# Editing a minibinder against a Paenibacillaceae glutaredoxin

How does a helical binder grip a surface made largely of small and aliphatic side chains? The site on this glutaredoxin from Paenibacillaceae is a helical stretch rich in alanine and isoleucine, flanked by loops that supply a leucine and a phenylalanine. Such groups can be buried, but they cannot form hydrogen bonds, which must come from the backbone or the polar residues among them.

Target sequence: MTLSAKVEVFVDGSPRCEDVVRQVKELACSKCEVIVYNLNDPISIANMANKASDYGIENFPAVTINGKLVEIDKLKNVKASHS

Starting binder, 93 residues: SRATRRRFRRAVVREIERMVEEVEEEDGEASPEEAEELKKRLIRMVARLRRRYGVAFPVMFAVVRILGEVFEEAEGKTEREVLREAIRRVRRQ

A model of the two together, with the target as the first chain:
């Protein structure tokens, strides 16, 4: 992992998505940029529509780090094993 | 389903047609601010219809991308011309 990263979280506002946002913010370093795109915001929707194709996003929630998809299950495993 | 996607697209077109009637006919092109507000209105409407018809997010995003392309090509067009182009493009889906 680089010293800093751009972490983008794509959500629909469901409780599962809120859990994912929390997990990402807990795992992100202090210098990481965390950006959340929410389906309830038209500006976010426009950004999501453009980025979803570029990043290969088909489902929500989705997380990318520096433009690359991360498996959500990996977030759970990292959180569970962190100490 | 195909039928649900078709109903969704028809609803999108119907709402844009309604907006064409609401927008005053003007001789000049839409300002950048007017175009951005119109785009936001369209995106909010599409999101509302996705929820109502229950279409998958990729279906909604395909429509949103079409709208984005229409607005990228909006230079020199009135709001009505932009909306009419949006209708044509969505129908082709």
């Amino acid at each position: 992992m680089t010293l800093s990263a751009k972490v983008e979280v794509f959500v629909d506002g469901s409780p599962r998505c809120e859990d994912v946002v929390r997990q990402v913010k807990e795992l992100a370093c202090s210098k990481c940029e965390v950006i959340v795109y929410n389906l309830n915001d038209p500006i976010s929707i426009a950004n999501m529509a453009n980025k979803a194709s570029d990043y290969g996003i088909e489902n929500f929630p989705a997380v990318t780090i520096n433009g690359k998809l991360v498996e959500i299950d990996k977030l759970k495993n990292v959180k569970a094993s962190h100490s | 389903s195909r039928a649900t996607r078709r109903r969704f697209r028809r609803a999108v077109v119907r709402e844009i047609e309604r907006m064409v009637e609401e927008v005053e006919e003007e001789d000049g092109e839409a300002s950048p601010e007017e175009a951005e507000e119109l785009k936001k209105r369209l995106i909010r409407m599409v999101a509302r219809l996705r929820r109502r018809y229950g279409v998958a997010f990729p279906v909604m995003f395909a429509v949103v991308r079409i709208l984005g392309e229409v607005f990228e090509e909006a230079e020199g067009k009135t709001e009505r011309e932009v909306l009419r182009e949006a209708i044509r493009r969505v129908r082709r889906q």

All structures here are modeled, so every effect on binding is a prediction and not a measurement.

At the start, binder helix 2 sets K40, I43 and R44 against the target's P42, I43, I45 and A46. Binder helix 3 brings F57, F61, V64 and R65 to the target's helical I45, M48, A49 and A52 and its loop residues L39 and F60. Each round edits the parent sequence, meaning the best design so far, and is compared with it.

## Round 1: F57S

F57S produces much weaker predicted binding. In the parent sequence, this helix 3 phenylalanine rests against target L39 and F60, while the serine variant has no reliable placement on the target. A small hydroxyl side chain probably cannot cover these hydrophobic loop residues. The edit is dropped.

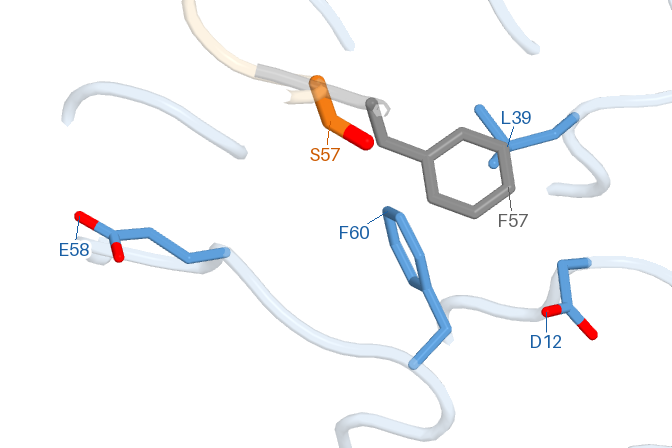
F57S near target D12, L39, E58 and F60, with the old side chain in gray, the new one in orange and target residues in blue. Only one of the repeated predictions is pictured each time, with dashes for its possible hydrogen bonds; the text counts only contacts that most of the models share.

## Round 2: F57L and F61Y

F57L with F61Y leaves the binder's modeled hold far looser, and both are discarded. Binder F61, also on helix 3, normally spans target L39, M48, A49, A52 and F60. The pair trims the side chain at 57 and adds a hydroxyl at 61, disturbing two groups that share target L39 and F60. The resulting complex is uncertain, and the loss cannot be assigned to either edit.

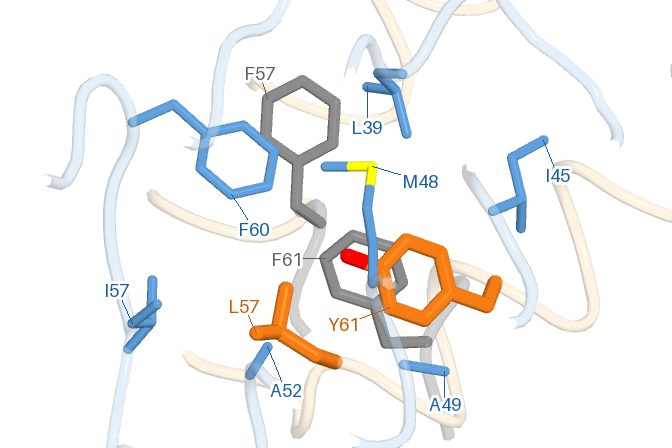
F57L and F61Y among target L39, I45, M48, A49, A52 and F60.

## Round 3: A47M and V64L

Flag on A47M with V64L: a predicted affinity loss. Binder A47 on helix 2 only grazes target I45, and V64 on helix 3 lies against target I45 and A49. Both replacements are larger, so crowding around that isoleucine is plausible, but no dependable arrangement emerges to confirm it. Neither is kept.

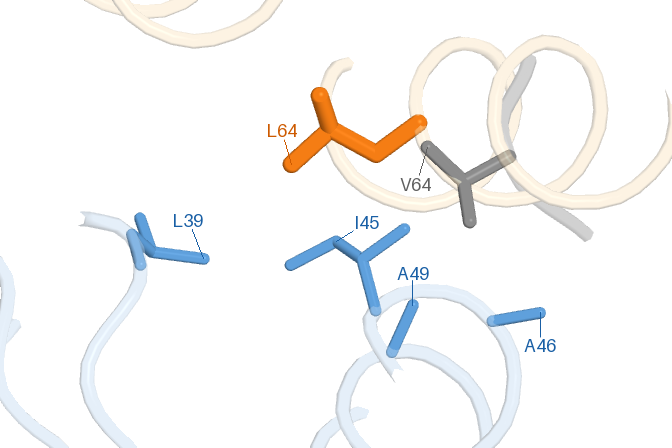
V64L beside target L39, I45, A46 and A49.

## Round 4: K40R

With K40R, the computed result is weaker binding. The helix 2 lysine leans on target I43, presumably through its aliphatic stem. Arginine keeps the charge and has a broader tip, yet the variant's position on the target is unresolved. The contacts do not explain this loss, and lysine stays.

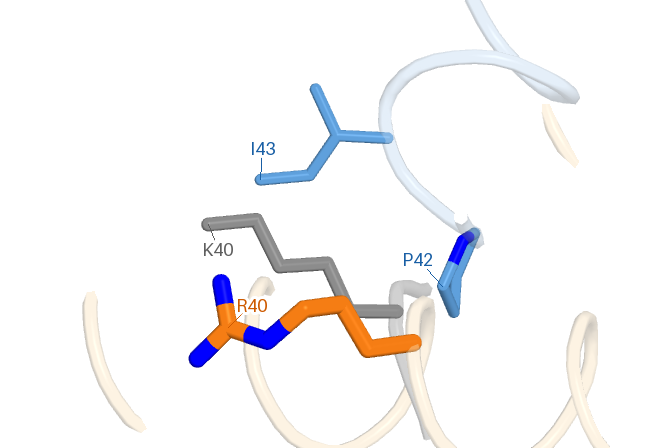
K40R next to target P42 and I43.

## Round 5: I43E and A47F

I43E and A47F together loosen the predicted grip sharply. Binder I43 on helix 2 nestles against target P42, I45 and A46, none of which has a side chain that can pair with a carboxylate. Phenylalanine also adds considerable bulk where binder A47 skims target I45. Either could explain why the model finds no settled complex, and both are set aside.

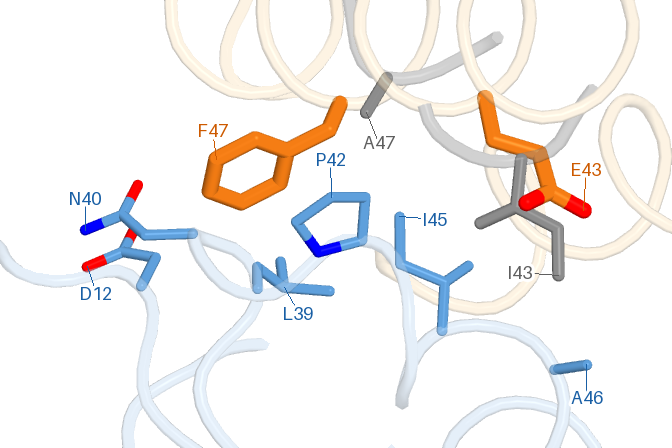
I43E and A47F near target L39, N40, P42, I45 and A46.

## Round 6: P58H and R65I

Flag on P58H with R65I: a large predicted drop in affinity. On binder helix 3, P58 brushes target E58 and R65 lies across target A49. The edits introduce an imidazole at the first position and a short, branched hydrocarbon at the second. With no trustworthy docking to inspect, their effects cannot be separated. The parent sequence stands.

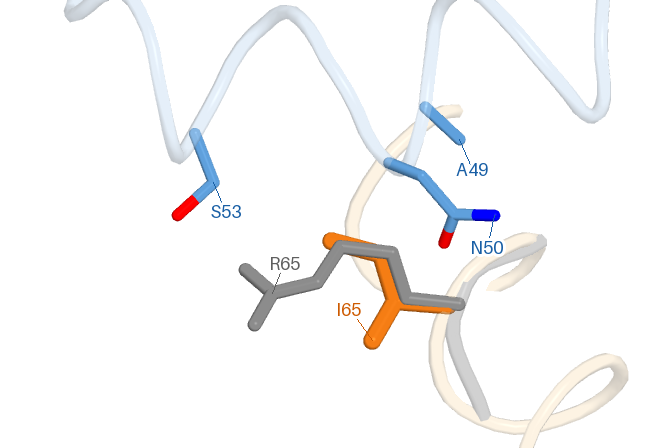
R65I, overlaid on the earlier design's pose, by target A49, N50 and S53.

## Round 7: M60W

What M60W produces in the model is far weaker binding. Binder M60 on helix 3 makes only glancing contact with target L39 and I45. That might look like room to fill, but the tryptophan variant cannot be placed with confidence. A rigid indole may not fit where a flexible methionine does, so methionine remains.

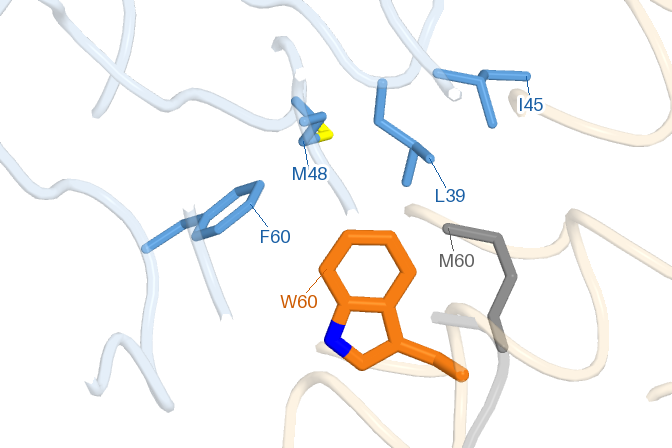
M60W facing target L39, I45, M48 and F60.

## Round 8: R65L

R65L leaves the expected hold on the target much looser and is not retained. Arginine's contact with target A49 gives way to an ill-defined complex. Leucine ought to suit an alanine surface, which suggests that arginine offers something more, perhaps its reach or its polar tip.

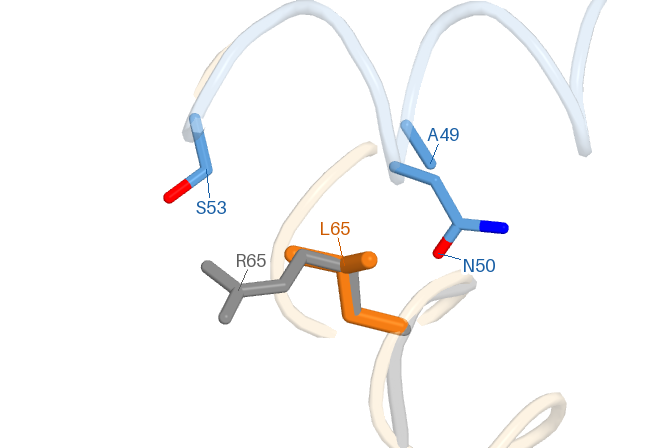
R65L, superimposed on the earlier design's pose, near target A49, N50 and S53.

## Round 9: E36M

Flag on E36M: a predicted affinity gain. Neither glutamate nor methionine at this helix 2 position makes a lasting contact with the target, so the contacts offer no explanation. Removing a charge or stabilizing the binder's helix could help indirectly, though that is conjecture. E36M enters the parent sequence.

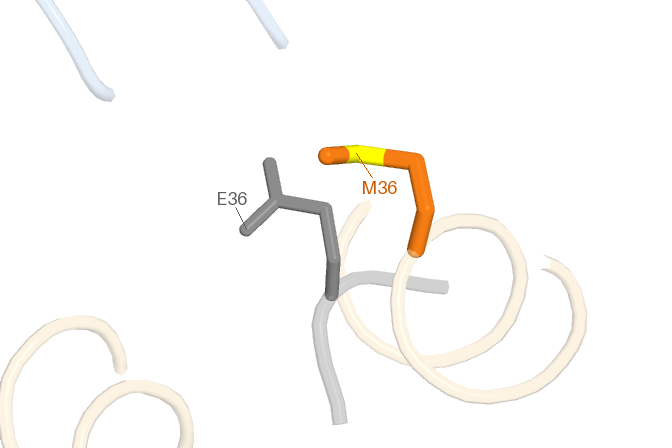
E36M on the binder, with no target residue close enough to be drawn.

## Round 10: F61M

F61M yields much weaker computed binding. The phenylalanine bridges the target's helical M48, A49 and A52 and its loop residues L39 and F60, whereas the methionine variant has no convincing bound arrangement. Hydrophobicity alone seems insufficient here, and the broad, flat ring probably matters. F61 stays.

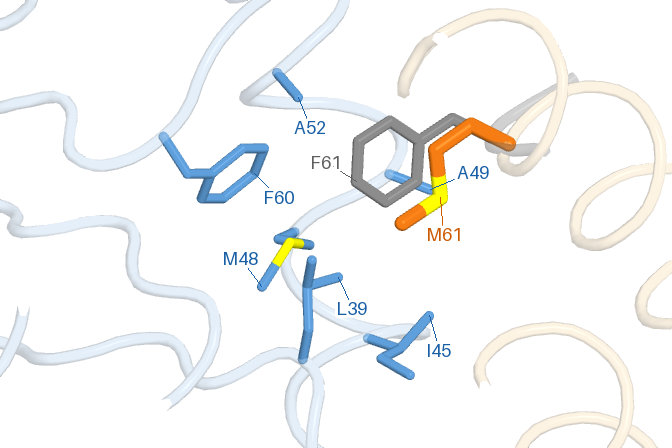
F61M amid target L39, I45, M48, A49, A52 and F60.

## Round 11: P58M

P58M tightens the binder's predicted hold. In the current parent sequence, the proline only skims the target's loop residues I57 and E58, while methionine reaches target A52 and S53 in the helical stretch. The longer, flexible side chain likely buries additional surface, and replacing proline may also alter the local backbone. P58M is carried forward with E36M.

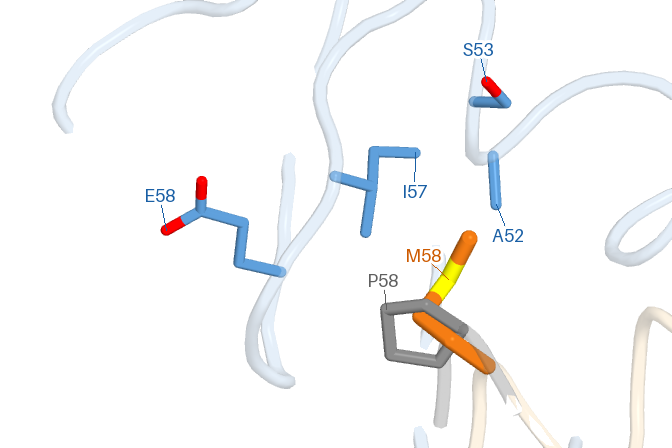
P58M near target A52, S53, I57 and E58.

## Round 12: M58E and F61L

Flag on M58E with F61L: a steep predicted affinity loss. The binder adopts a different pose, in which glutamate 58 makes no steady contact in place of methionine's with target A52 and S53. Leucine 61 keeps target M48 and A49 but gives up L39, A52 and F60. Less hydrophobic coverage is a likely cause, although each edit's share is unknown. Both are dropped.

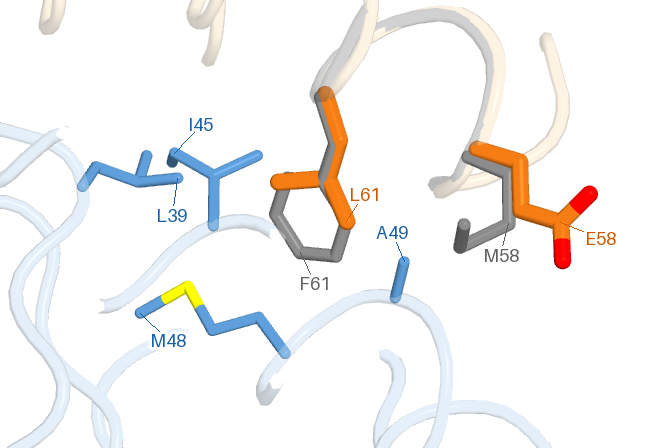
M58E and F61L, with the old binder laid onto the new pose and target L39, I45, M48 and A49 drawn.

## Round 13: F61W and R65F

F61W combined with R65F gives far weaker modeled binding. By now, binder R65 both rests on target A49 and hydrogen-bonds to its backbone, a bond that a phenyl group cannot make. Tryptophan meanwhile enlarges the ring fitted between the target's helix and loops. The complex becomes uncertain, either edit could be responsible, and neither is kept.

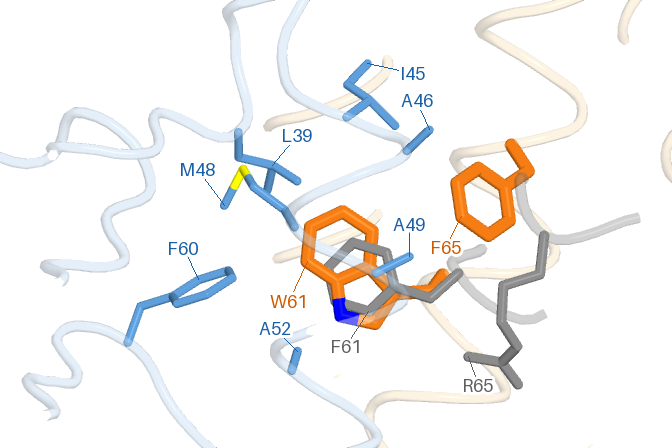
F61W and R65F against target L39, I45, M48, A49, A52 and F60.

## Round 14: R65F

R65F alone leaves the computed grip far looser, again without a credible pose. It is therefore enough to cause a large loss, and the previous round says little about tryptophan at 61. Losing the hydrogen bond to the backbone of target A49 is a plausible reason, consistent with the other hydrocarbons tried here. Arginine remains.

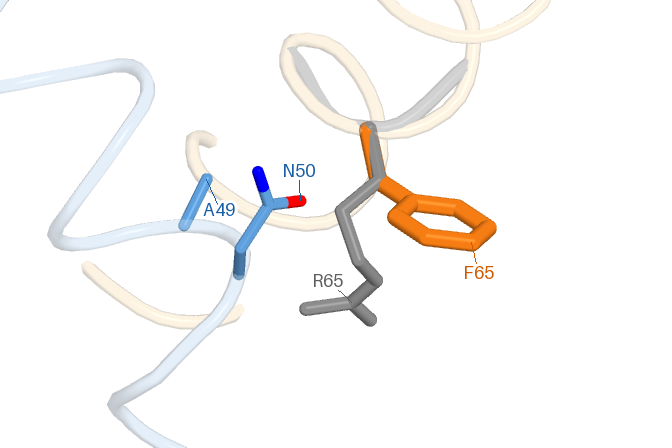
R65F, laid onto the earlier design's pose, beside target A49 and N50.

## Round 15: M58A and R65Q

Flag on M58A with R65Q: a major predicted loss of affinity. Alanine lacks the length that carries binder M58 to target A52 and S53. Glutamine can donate a hydrogen bond, but it is uncharged and shorter than the arginine that reaches target A49. No reliable complex is available to distinguish these explanations, and the parent sequence is unchanged.

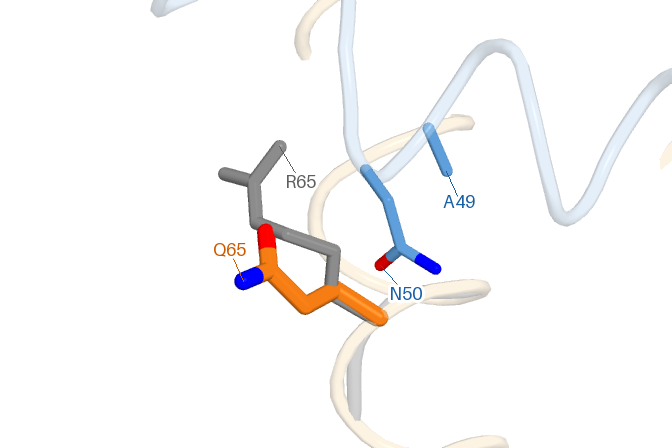
R65Q, overlaid on the earlier design's pose, near target A49 and N50.

## Round 16: F57V and G68N

What F57V and G68N produce together is tighter predicted binding. Valine preserves the contacts with target L39 and F60, so an aromatic ring is not essential at 57 in this setting. Farther along helix 3, glycine 68 has no steady contact, whereas asparagine hydrogen-bonds to target N50 and the backbone of target A46.

Binder I43 also renews its contact with target A46, and binder M58 shifts from target A52 and S53 to I57 and E58. The new hydrogen bonds are an attractive explanation, but neither edit is tested alone. Both join the parent sequence.

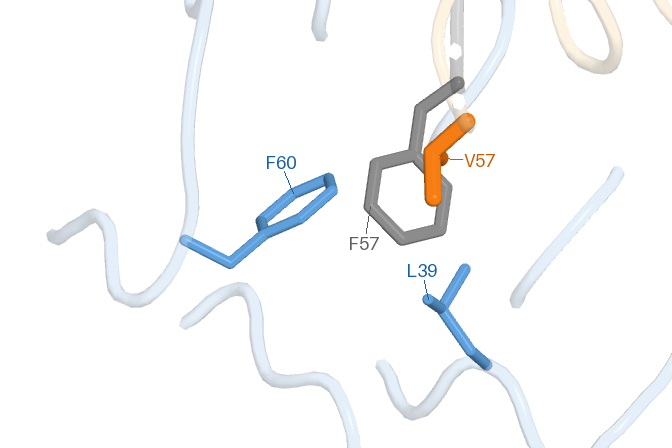
F57V alongside target L39 and F60.

## Round 17: F61Y

F61Y loosens the modeled hold on the target. Tyrosine retains target M48, A49 and A52 but loses the loop residues L39 and F60. Binder M58 also parts from target I57, and binder R65 from target N50 and S53. The added hydroxyl probably fits this hydrophobic patch poorly and displaces the ring, affecting its neighbors. Phenylalanine stays.

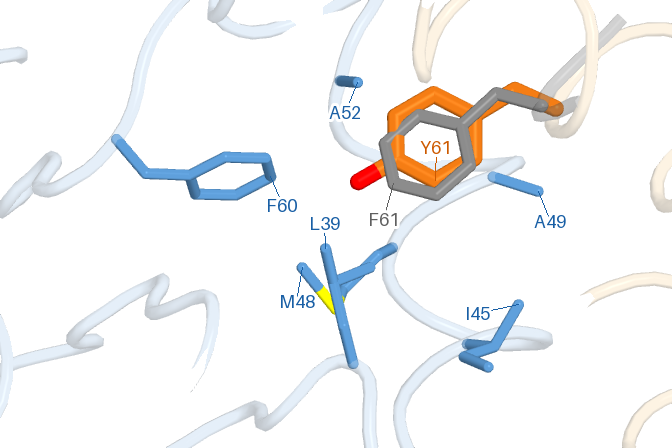
F61Y among target L39, I45, M48, A49, A52 and F60.

## Round 18: I43R

Flag on I43R: a large predicted affinity loss. Isoleucine's contacts with target P42, I45 and A46 give way to a complex that the model cannot settle. Together with the earlier variant containing I43E, this suggests that the nonpolar patch tolerates charge of either sign badly. The edit is discarded.

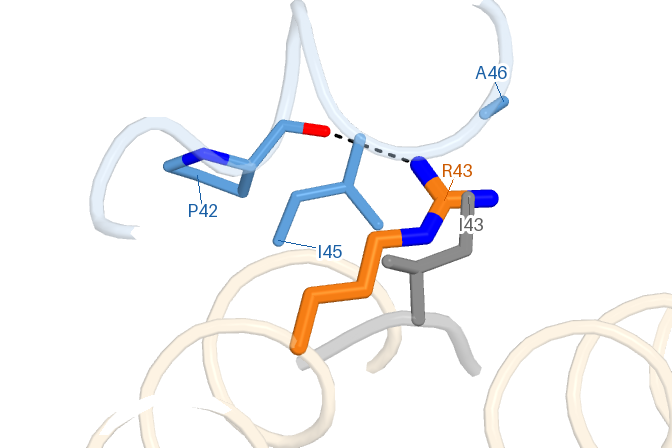
I43R facing target P42, I45 and A46.

## The final design

The best design is the one from round 16, carrying E36M, F57V, P58M and G68N. It is predicted to bind far better than the starting binder, and its interface is modeled with confidence.

Final sequence: SRATRRRFRRAVVREIERMVEEVEEEDGEASPEEAMELKKRLIRMVARLRRRYGVAVMVMFAVVRILNEVFEEAEGKTEREVLREAIRRVRRQ

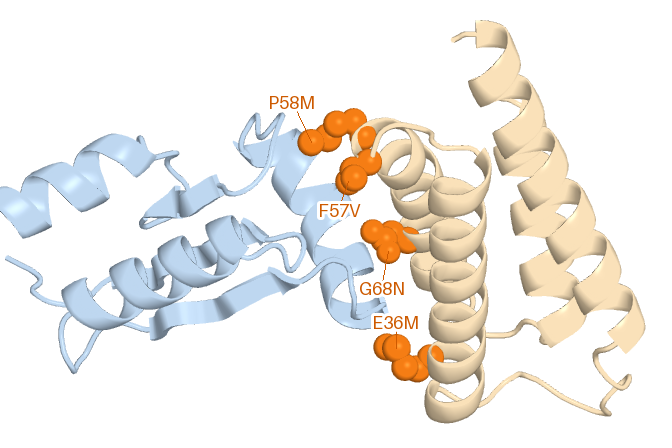
The whole final complex, with the target in pale blue, the binder in pale orange and side chains that differ from the start as orange spheres.

## What this target wants from a binder

The predictions favor a closely fitted hydrophobic center. Binder F61 links target M48, A49 and A52 to L39 and F60, and both methionine and tyrosine serve less well there. Binder I43 covers target P42, I45 and A46, with K40 and R44 meeting the same end of the site, while V64 lies on target I45 and A49. Toward the loops, the preferred design has a nonpolar residue at 57, valine when paired with N68, and a flexible methionine at 58 against target I57, E58 and F60.

Beside this center, the models favor hydrogen-bond donors that reach the target's helix: R65 to the backbone of target A49, and N68 to target N50 and the backbone of A46. Methionine is also preferred to glutamate at 36, for reasons the interface does not reveal.

The predictions argue against charge at 43, serine at 57, tryptophan at 60, arginine at 40 and hydrocarbon replacements for R65. Extra bulk at 47 and 64 also looks unfavorable, although that evidence comes only from paired edits.